# A nanobody against a maltogenic amylase-like C-terminal domain, mutation by mutation

The most distinctive residue of this site is a phenylalanine on a loop, next to a patch of strand residues and a helical flank. It belongs to the target, a maltogenic amylase-like C-terminal domain-containing protein from the Bacteroidota/Chlorobiota group. All structures and binding outcomes here were computed, not measured.

Target sequence: MTELYRTLSRLKKINPAIYDGIKSGDLVRLDENLDGKVIAFIREVEPNHILACFNLSGEEKAIQLSLGNYSGTYTDAFSGRSEALDDSAKIKLSPYGYAIFTKN

Starting nanobody (VHH): QVQLVESGGGLVQAGGSLRLSCGASGTTYTFFIMGWYRQASGKQRELVASIDSFGNTYYADSVKGRFTISRDNAKNTVYLQMNSLKPEDTAVYYCKAFLLNPRLAGFYWGQGTQVTVSS

Modelled complex:
Amino acid sequence: MTELYRTLSRLKKINPAIYDGIKSGDLVRLDENLDGKVIAFIREVEPNHILACFNLSGEEKAIQLSLGNYSGTYTDAFSGRSEALDDSAKIKLSPYGYAIFTKN
Amino acid sequence: QVQLVESGGGLVQAGGSLRLSCGASGTTYTFFIMGWYRQASGKQRELVASIDSFGNTYYADSVKGRFTISRDNAKNTVYLQMNSLKPEDTAVYYCKAFLLNPRLAGFYWGQGTQVTVSS
């Protein structure tokens, strides 16, 4: 079992507290219209602007997020690649995979 | 408060090696992604290498085969082994880390360490 899988399992285990924290904190939840197998959120605490997505399933996922005013050019935190993300963008997530983006 | 401190920079002759370290304090959580960036004088900061909690690594094309990133999760430390150094590797090297925690999710930067490669 990989470190990412262990991390996601821990988040899932405390799911009610995580979702309550997301609703009440600096996080904007983006996964409410998804199939319950994806966690997606925006976090803005200056200077941080983070878009994070996690696939909690063993299936490949392609997701679309309602980014609205959070649309823009992002940098993939792992690869450094620039991505233009808006409401039409599809984010592909490997089984138990992730995508984490920062906005400059 | 979360702090990252780089070490291991210095002056080295072309063809030589250096090992950079970046230690973290101010958190008990393991960083989800850790990485090294560099900024040469007059240039934009660029990603050199990254490593995630699963041990997956990324390398910029300019350093593949010469640089190796690794991490010690128990010490919350990331390393960059730099071999076969070239003058074009001269830059300030910055540690960057992403902390995954709903209340603390974000990225953090170190202050940088200078690497100078003489011809």

Numbering runs sequentially along each chain rather than following an antibody scheme. Every mutation was in the binder, and each step was made on the running best and compared with it.

That loop phenylalanine is target F78. At the start, the binder's CDR2 residues S50, D52, N56 and Y58 surrounded it. In CDR1, F32 and I33 rested on target Y98 and I100, while CDR3 reached target F41, R43 and I50.

## CDR3 and the strand patch

Step 1, S53L/F98P/L100P/G106S, gave a large predicted loss. No reliable pose emerged. Binder F98 had covered target I50 and I100, and binder L100 had met target F54. Proline restricts the backbone and cannot donate a backbone hydrogen bond, so the pair may have distorted CDR3 as well as shrinking its hydrophobic surface.

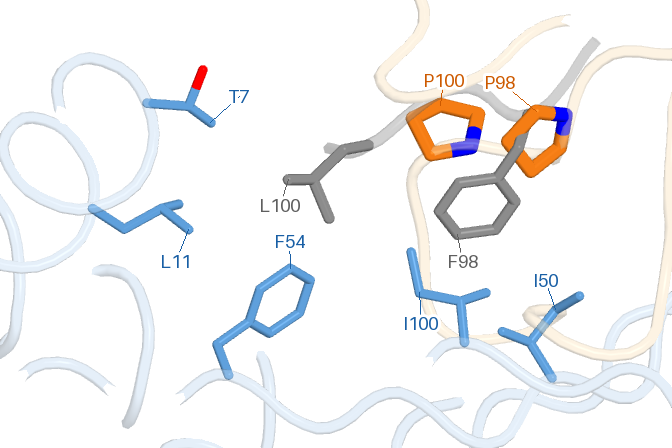
L100P and F98P overlaid on the earlier pose near target I50, F54 and I100, with old side chains gray, new ones orange and target residues blue. Throughout, dashed lines are the polar contacts of just the one model drawn; a bond that most other predictions lack is treated as absent in the text.

With D52G/L100A/P102Y in step 2, predicted affinity decreased sharply. Binder D52 had hydrogen-bonded to target Y98, which a glycine has no side chain to do. Alanine shortened the side chain facing target F54, and tyrosine added bulk where binder P102 had touched target I18. Any of these could explain why the complex could no longer be placed with confidence.

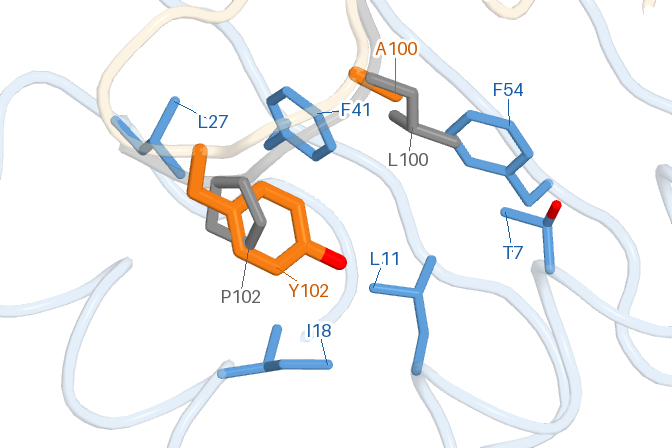
P102Y and L100A superimposed on the earlier pose, with target L11, I18, F41 and F54.

Step 3, I33L/S53H/N56V/G106Y, came out about level in the prediction. Binder L33 faced target A77 and F78, where isoleucine had faced Y98 and I100. The binder's V56 still lay against F78, and H53 found no lasting partner. Its Y106 gained packing on target V45 and N48 and a hydrogen bond to the E46 backbone, but binder R103 lost its backbone bond to target R43. These changes may have cancelled out, and the starting design was kept.

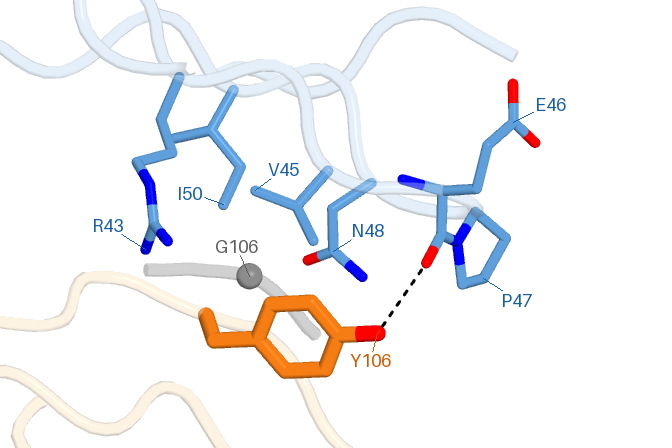
G106Y beside target V45, E46 and N48.

I33V/I51T/S53A/F107H, step 4, came out behind in the prediction. Binder H107 kept the backbone hydrogen bond to target N48 and the contact with T102, but lost the phenylalanine's packing on N48 and I50. Binder V33 left target Y98 and I100 for F78, while positions 51 and 53 stayed marginal. Thinner coverage of the hydrophobic patch is a plausible cause.

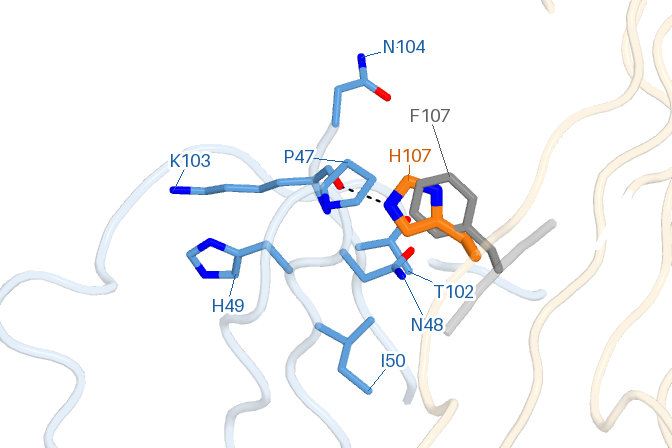
F107H with target N48, I50 and T102.

## CDR2 and the target's F78 loop

Step 5 combined S50Y/D52N/Y58W, and the predicted loss was large. Binder S50 and Y58 had hydrogen-bonded to the backbone of target F78 and S79, respectively. Such bonds depend on close spacing, which larger rings could disrupt, although no dependable pose was available to check this.

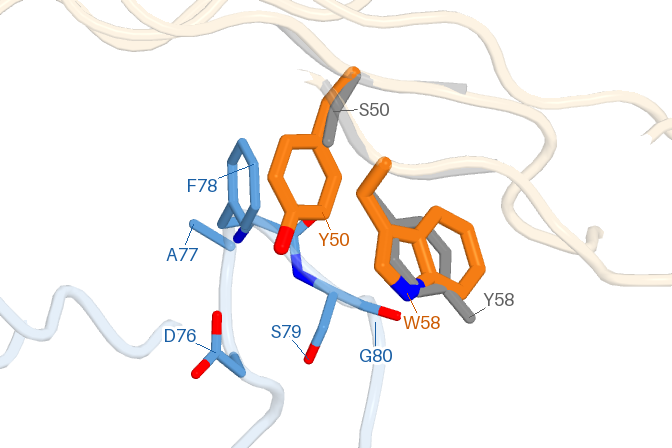
S50Y and Y58W laid onto the earlier pose beside target F78, S79 and G80.

D52N/N56G/Y58L in step 6 also came out far behind in the prediction. All three original residues had touched target F78, and the variant had no convincing pose. Leucine cannot replace the hydroxyl of binder Y58, and glycine offers almost no packing surface. Asparagine preserves the size of D52 but removes its charge, which could weaken the hydrogen bond to target Y98.

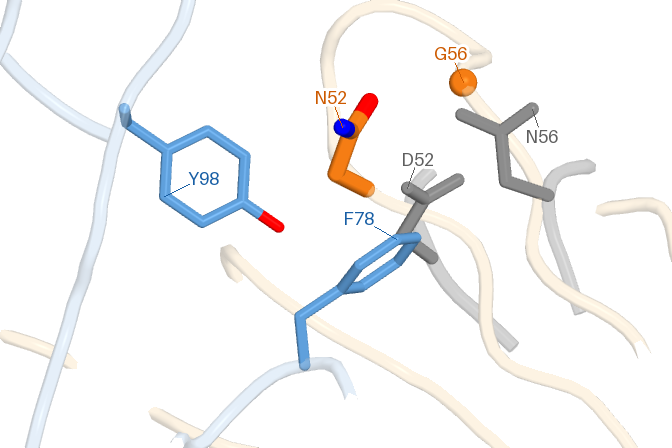
D52N and N56G next to target F78 and Y98.

## The pocket side around target Y98

Predicted affinity decreased steeply in step 7, I33R/S50T/F54L/F107T. Arginine put a charge where binder I33 had packed on target Y98 and I100. The binder also lost the rings of F54, which had met target L4 and Y98, and F107, which had reached target I50. With no trustworthy pose, these effects could not be separated from S50T.

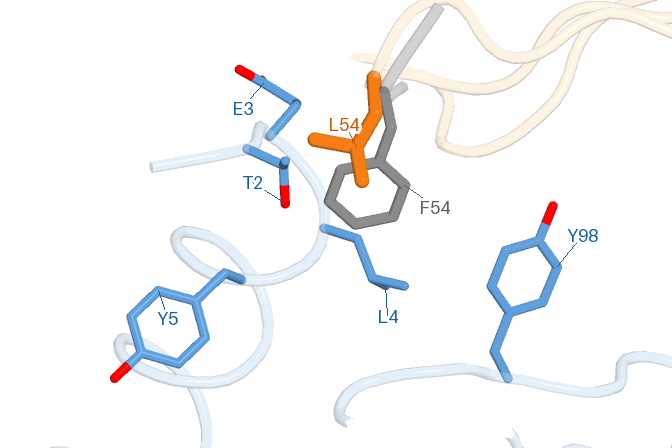
F54L overlaid on the earlier pose near target L4 and Y98.

Step 8, I33V/S50Y/F54E, brought another large predicted loss. The binding arrangement was again unresolved. As in step 5, tyrosine replaced the small serine against target F78, making crowding a suspect. Glutamate also placed a charge where the binder had packed on target L4 and Y98.

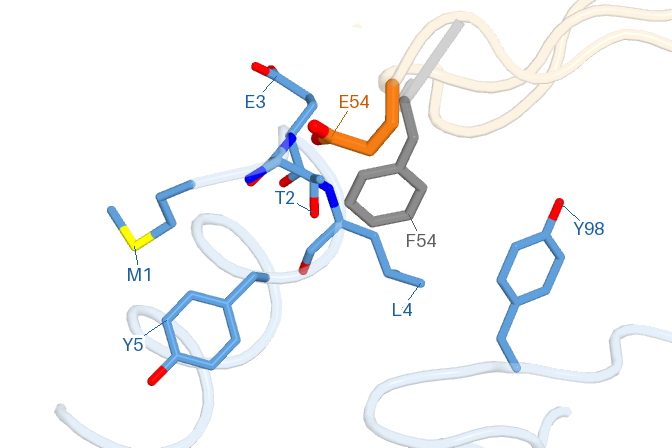
F54E on the earlier pose, with target E3, L4 and Y98.

For S53Y/N56F/L104F in step 9, predicted affinity decreased. None of the new rings found a firm seat: Y53, F56 and F104 only grazed target K13, F78 and R43, respectively. The original N56 had packed more fully on F78. Elsewhere, binder F32, F54 and L100 gained contacts with target I14, R10 and I18, so the contacts alone did not explain the loss.

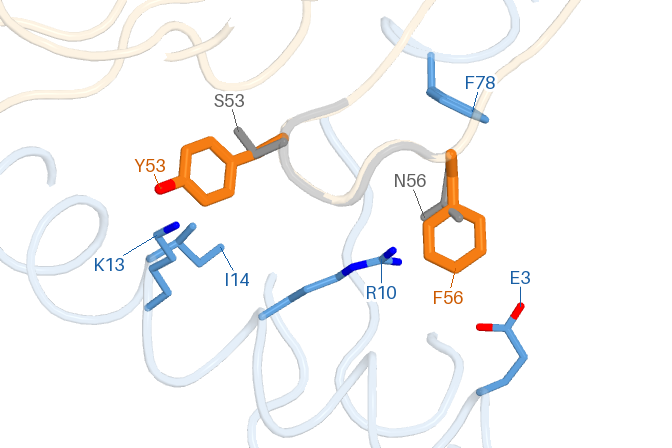
S53Y and N56F near target K13 and F78, with the old binder laid onto the new pose.

Step 10, F54N/Y58N/L104I, came out behind in the prediction. Binder N54 only brushed target L4 and no longer covered Y98. Binder N58 kept the contact with target F78 and the hydrogen bond to the S79 backbone, but lost the packing on S79. Position 104 remained peripheral. The variant seems to have given up contact surface with nothing in return.

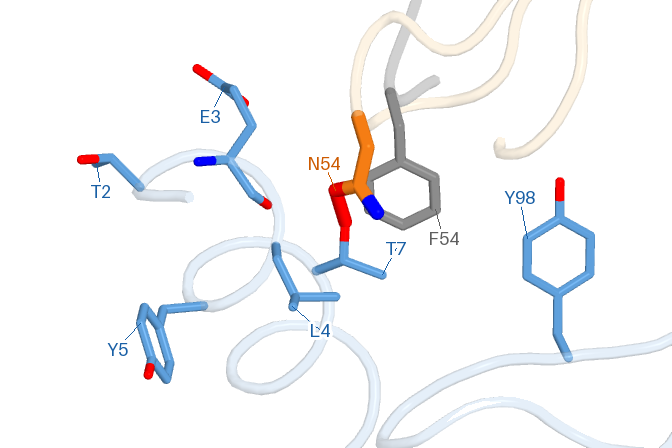
F54N beside target L4 and Y98.

I51V/F54N/T57A produced a predicted loss in step 11. Binder N54 had no persistent contact, and positions 51 and 57 still only skimmed target F78. The pose shifted, with binder D52 and N56 losing their packing on F78 and binder R103 losing its backbone bond to target R43. That wider loosening may have accounted for the result.

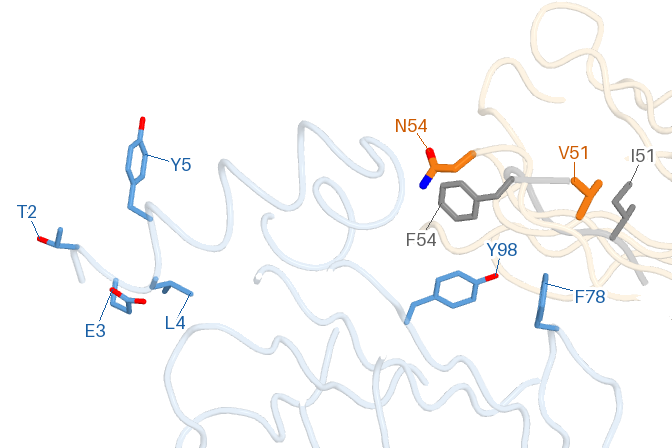
F54N and I51V with target L4, F78 and Y98.

## The helical flank and neighboring strands

Step 12, S53D/F54G/F98L, gave a predicted gain and became the running best. Binder S53 had only grazed target E3, whereas D53 formed a salt bridge with target R10. Glycine gave up the packing of binder F54, and binder L98 kept the contacts with target I50 and I100.

The pose shifted, bringing binder I33 onto target F78 and binder P102 onto target P16 and D20. In exchange, the binder's Y58 and R103 lost their hydrogen bonds to target S79 and R43, and its F107 left target I50. The salt bridge is an appealing explanation, perhaps helped by glycine's flexibility, but no variant isolated either mutation.

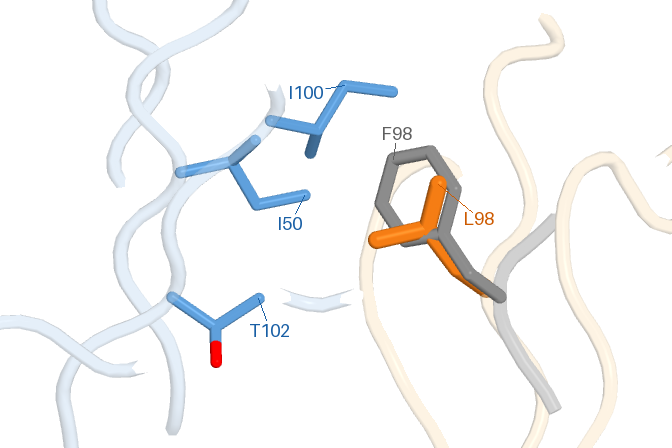
F98L against target I50, I100 and T102.

L98A/P102L/F107L, step 13, came out well behind in the prediction. Binder A98 was apparently too short to reach target I50 and I100. Binder L102 traded proline's contacts with target P16, A17 and D20 for I22, though it kept a backbone bond to R43. Binder L107 held its backbone bond to target N48 but packed only on T102. A new salt bridge from binder D52 to target R10 did not make up the difference.

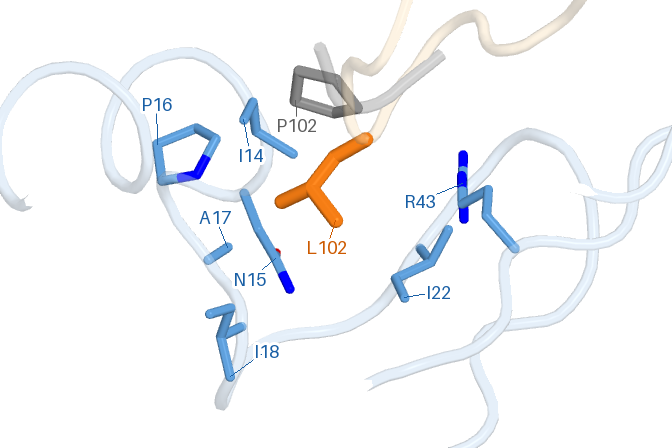
P102L near target P16, A17, I22 and R43.

## CDR1 and the edges of the site

In step 14, F32S/I51M/D52I/T57I decreased predicted affinity by a wide margin. Binder F32 had spanned target R10, F54, Y98 and I100, a surface serine is too small to cover. Isoleucine also removed the group on binder D52 that had bonded to target Y98. These seem likelier causes of the unsettled pose than the mutations at 51 and 57, which had made little contact.

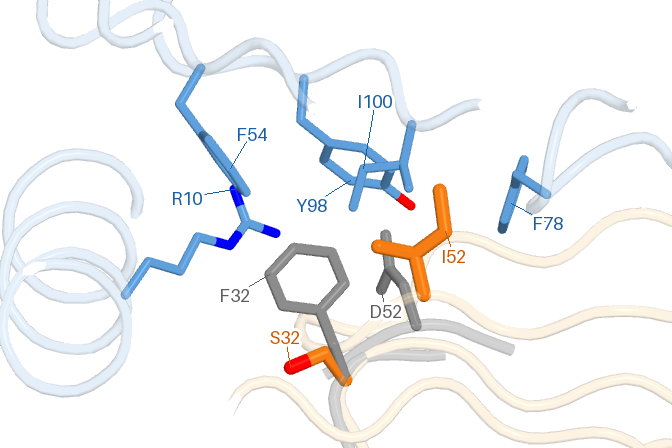
D52I and F32S overlaid on the earlier pose among target R10, F54, F78, Y98 and I100.

With T30E/I33L/N56S/A105M in step 15, predicted affinity increased, and the variant took over as the running best. Binder M105 reached target F41 as well as R43, which suits a long, flexible, nonpolar side chain. Binder L33 stayed on target A77 and F78 but left Y98, while the binder's E30 and S56 only lightly touched target K13 and F78.

Binder Y58 regained its bond to target S79, binder R103 made a backbone bond to target D20, and binder F107 returned to target I50. The binder lost contacts from D52 to target F78, L98 to target I50 and P102 to target R43. The added packing may have helped, but the credit belongs to the whole set.

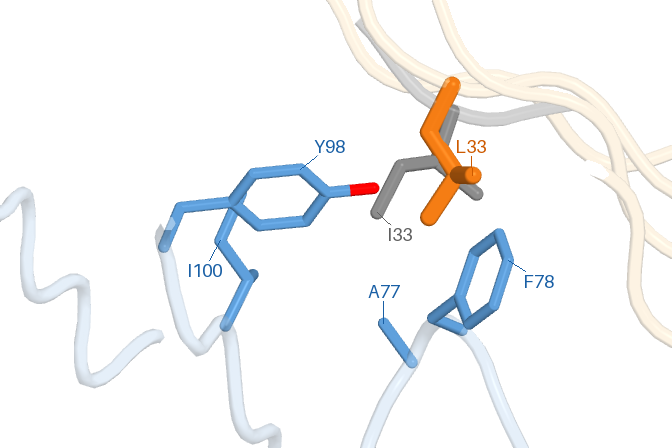
I33L with target A77, F78, Y98 and I100.

Step 16, N101D/R103K/F107E, resulted in a predicted loss. Binder positions 101 and 103 let go of target K13 and D20. Binder E107 hydrogen-bonded to target N48 and T102 but lost the ring's packing on I50 and A77, and binder Y58 lost its bond to target S79. The binder did gain a salt bridge from E30 to target K13 and a bond from K96 to the target A77 backbone. New polar contacts apparently could not replace what was lost.

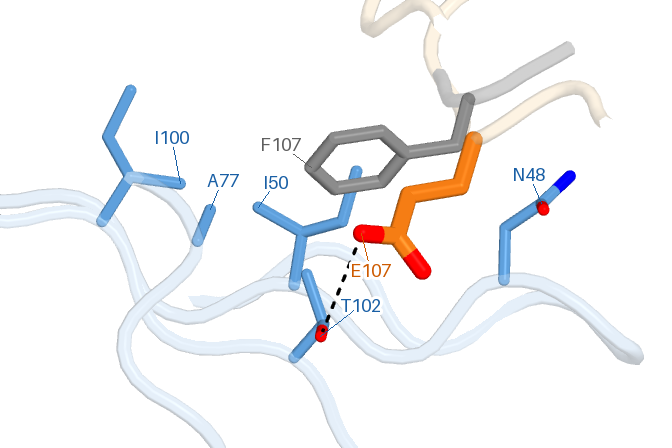
F107E beside target N48, I50, A77 and T102.

## Across the interface

Y58A/L98E/P102I came out far behind in the prediction at step 17. Alanine removed the ring and hydroxyl that had engaged target F78 and S79, and glutamate put a charge at a position facing target I100. Isoleucine replaced the proline nestled against target P16, A17 and D20. No credible pose remained to show which mattered most.

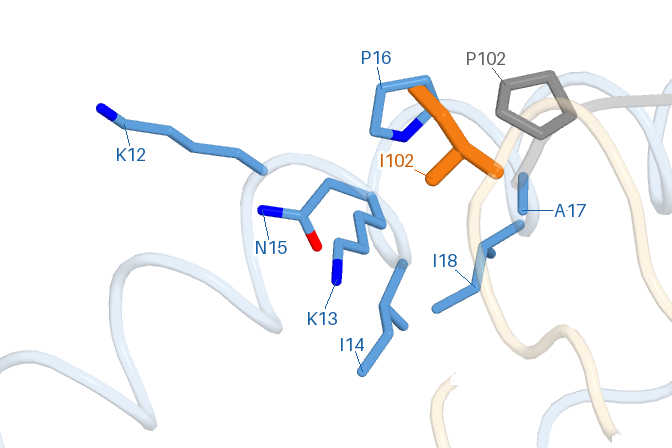
P102I superimposed on the earlier pose near target I14, P16 and A17.

Step 18, L33F/D52N/G54F/F107P, was a large predicted loss. The pose was too uncertain to read. Phenylalanine at binder position 33 may have crowded target A77 and F78, and the ring restored at 54 may not have suited the shifted pose. The variant also neutralized the partner of target Y98 and removed the ring that had covered target I50.

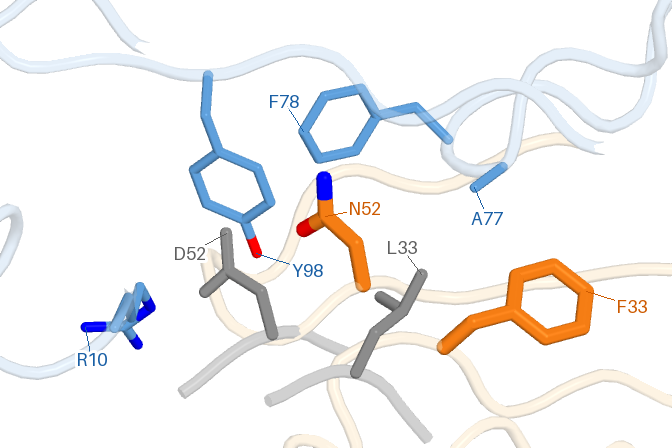
L33F and D52N with target A77, F78 and Y98.

E30M/F32H/S50A/S56W in step 19 decreased predicted affinity markedly. Histidine offered a smaller, more polar ring where binder F32 had covered target F54, Y98 and I100, and alanine removed the hydroxyl bonded to the target F78 backbone. Binder positions 30 and 56 had been peripheral, although tryptophan could have caused crowding. Without a well-defined pose, these remained inferences.

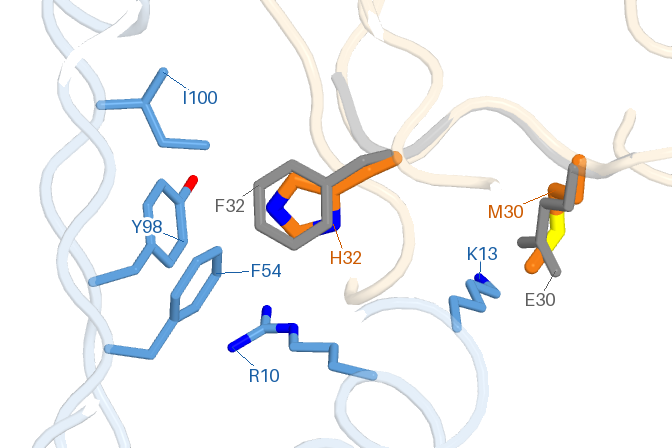
F32H and E30M laid onto the earlier pose near target R10, K13, F54, Y98 and I100.

## What the target wants from a binder

The overall best was the step 15 design, carrying T30E/I33L/S53D/F54G/N56S/F98L/A105M. It came out far ahead of the start in the prediction, with a confidently modelled interface.

Final sequence: QVQLVESGGGLVQAGGSLRLSCGASGTTYEFFLMGWYRQASGKQRELVASIDDGGSTYYADSVKGRFTISRDNAKNTVYLQMNSLKPEDTAVYYCKALLLNPRLMGFYWGQGTQVTVSS

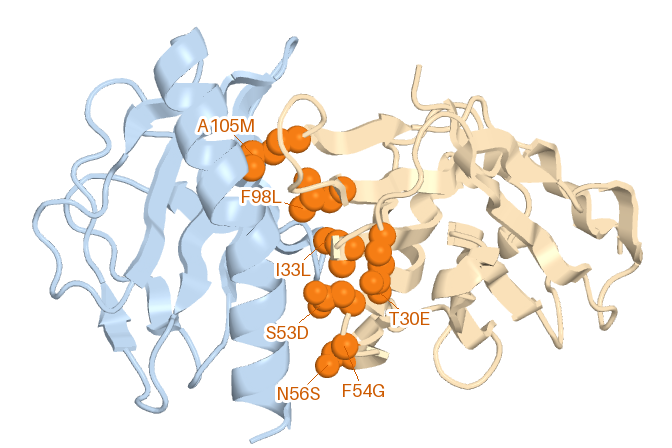
The final complex, with the target pale blue, the binder pale orange and side chains that differ from the start as orange spheres.

Since mutations always came in groups, preferences at single positions are tentative. Around the target's F78 loop, the predictions favor backbone hydrogen bonds from binder S50 and Y58, with packing from L33 and framework L47. They also favor binder D52 as the partner of target Y98. Every variant that changed binder position 50 or 52 lost its reliable pose.

On the strand patch formed by target F41, I50, F54, Y98 and I100, the predictions favor nonpolar side chains. In the binder, that means phenylalanine at 32 and 107, leucine at 98 and 100, and methionine at 105. On the helical flank, they favor an acid at binder 53 facing target R10, tested alongside glycine at 54, and a proline at binder 102 against target P16, A17 and D20.

The predictions argue against charges or very short side chains on the hydrophobic patch, prolines in place of CDR3's packing residues, and extra bulk at binder position 50. A new hydrogen bond or salt bridge was not enough for a predicted gain when the variant also gave up several established contacts.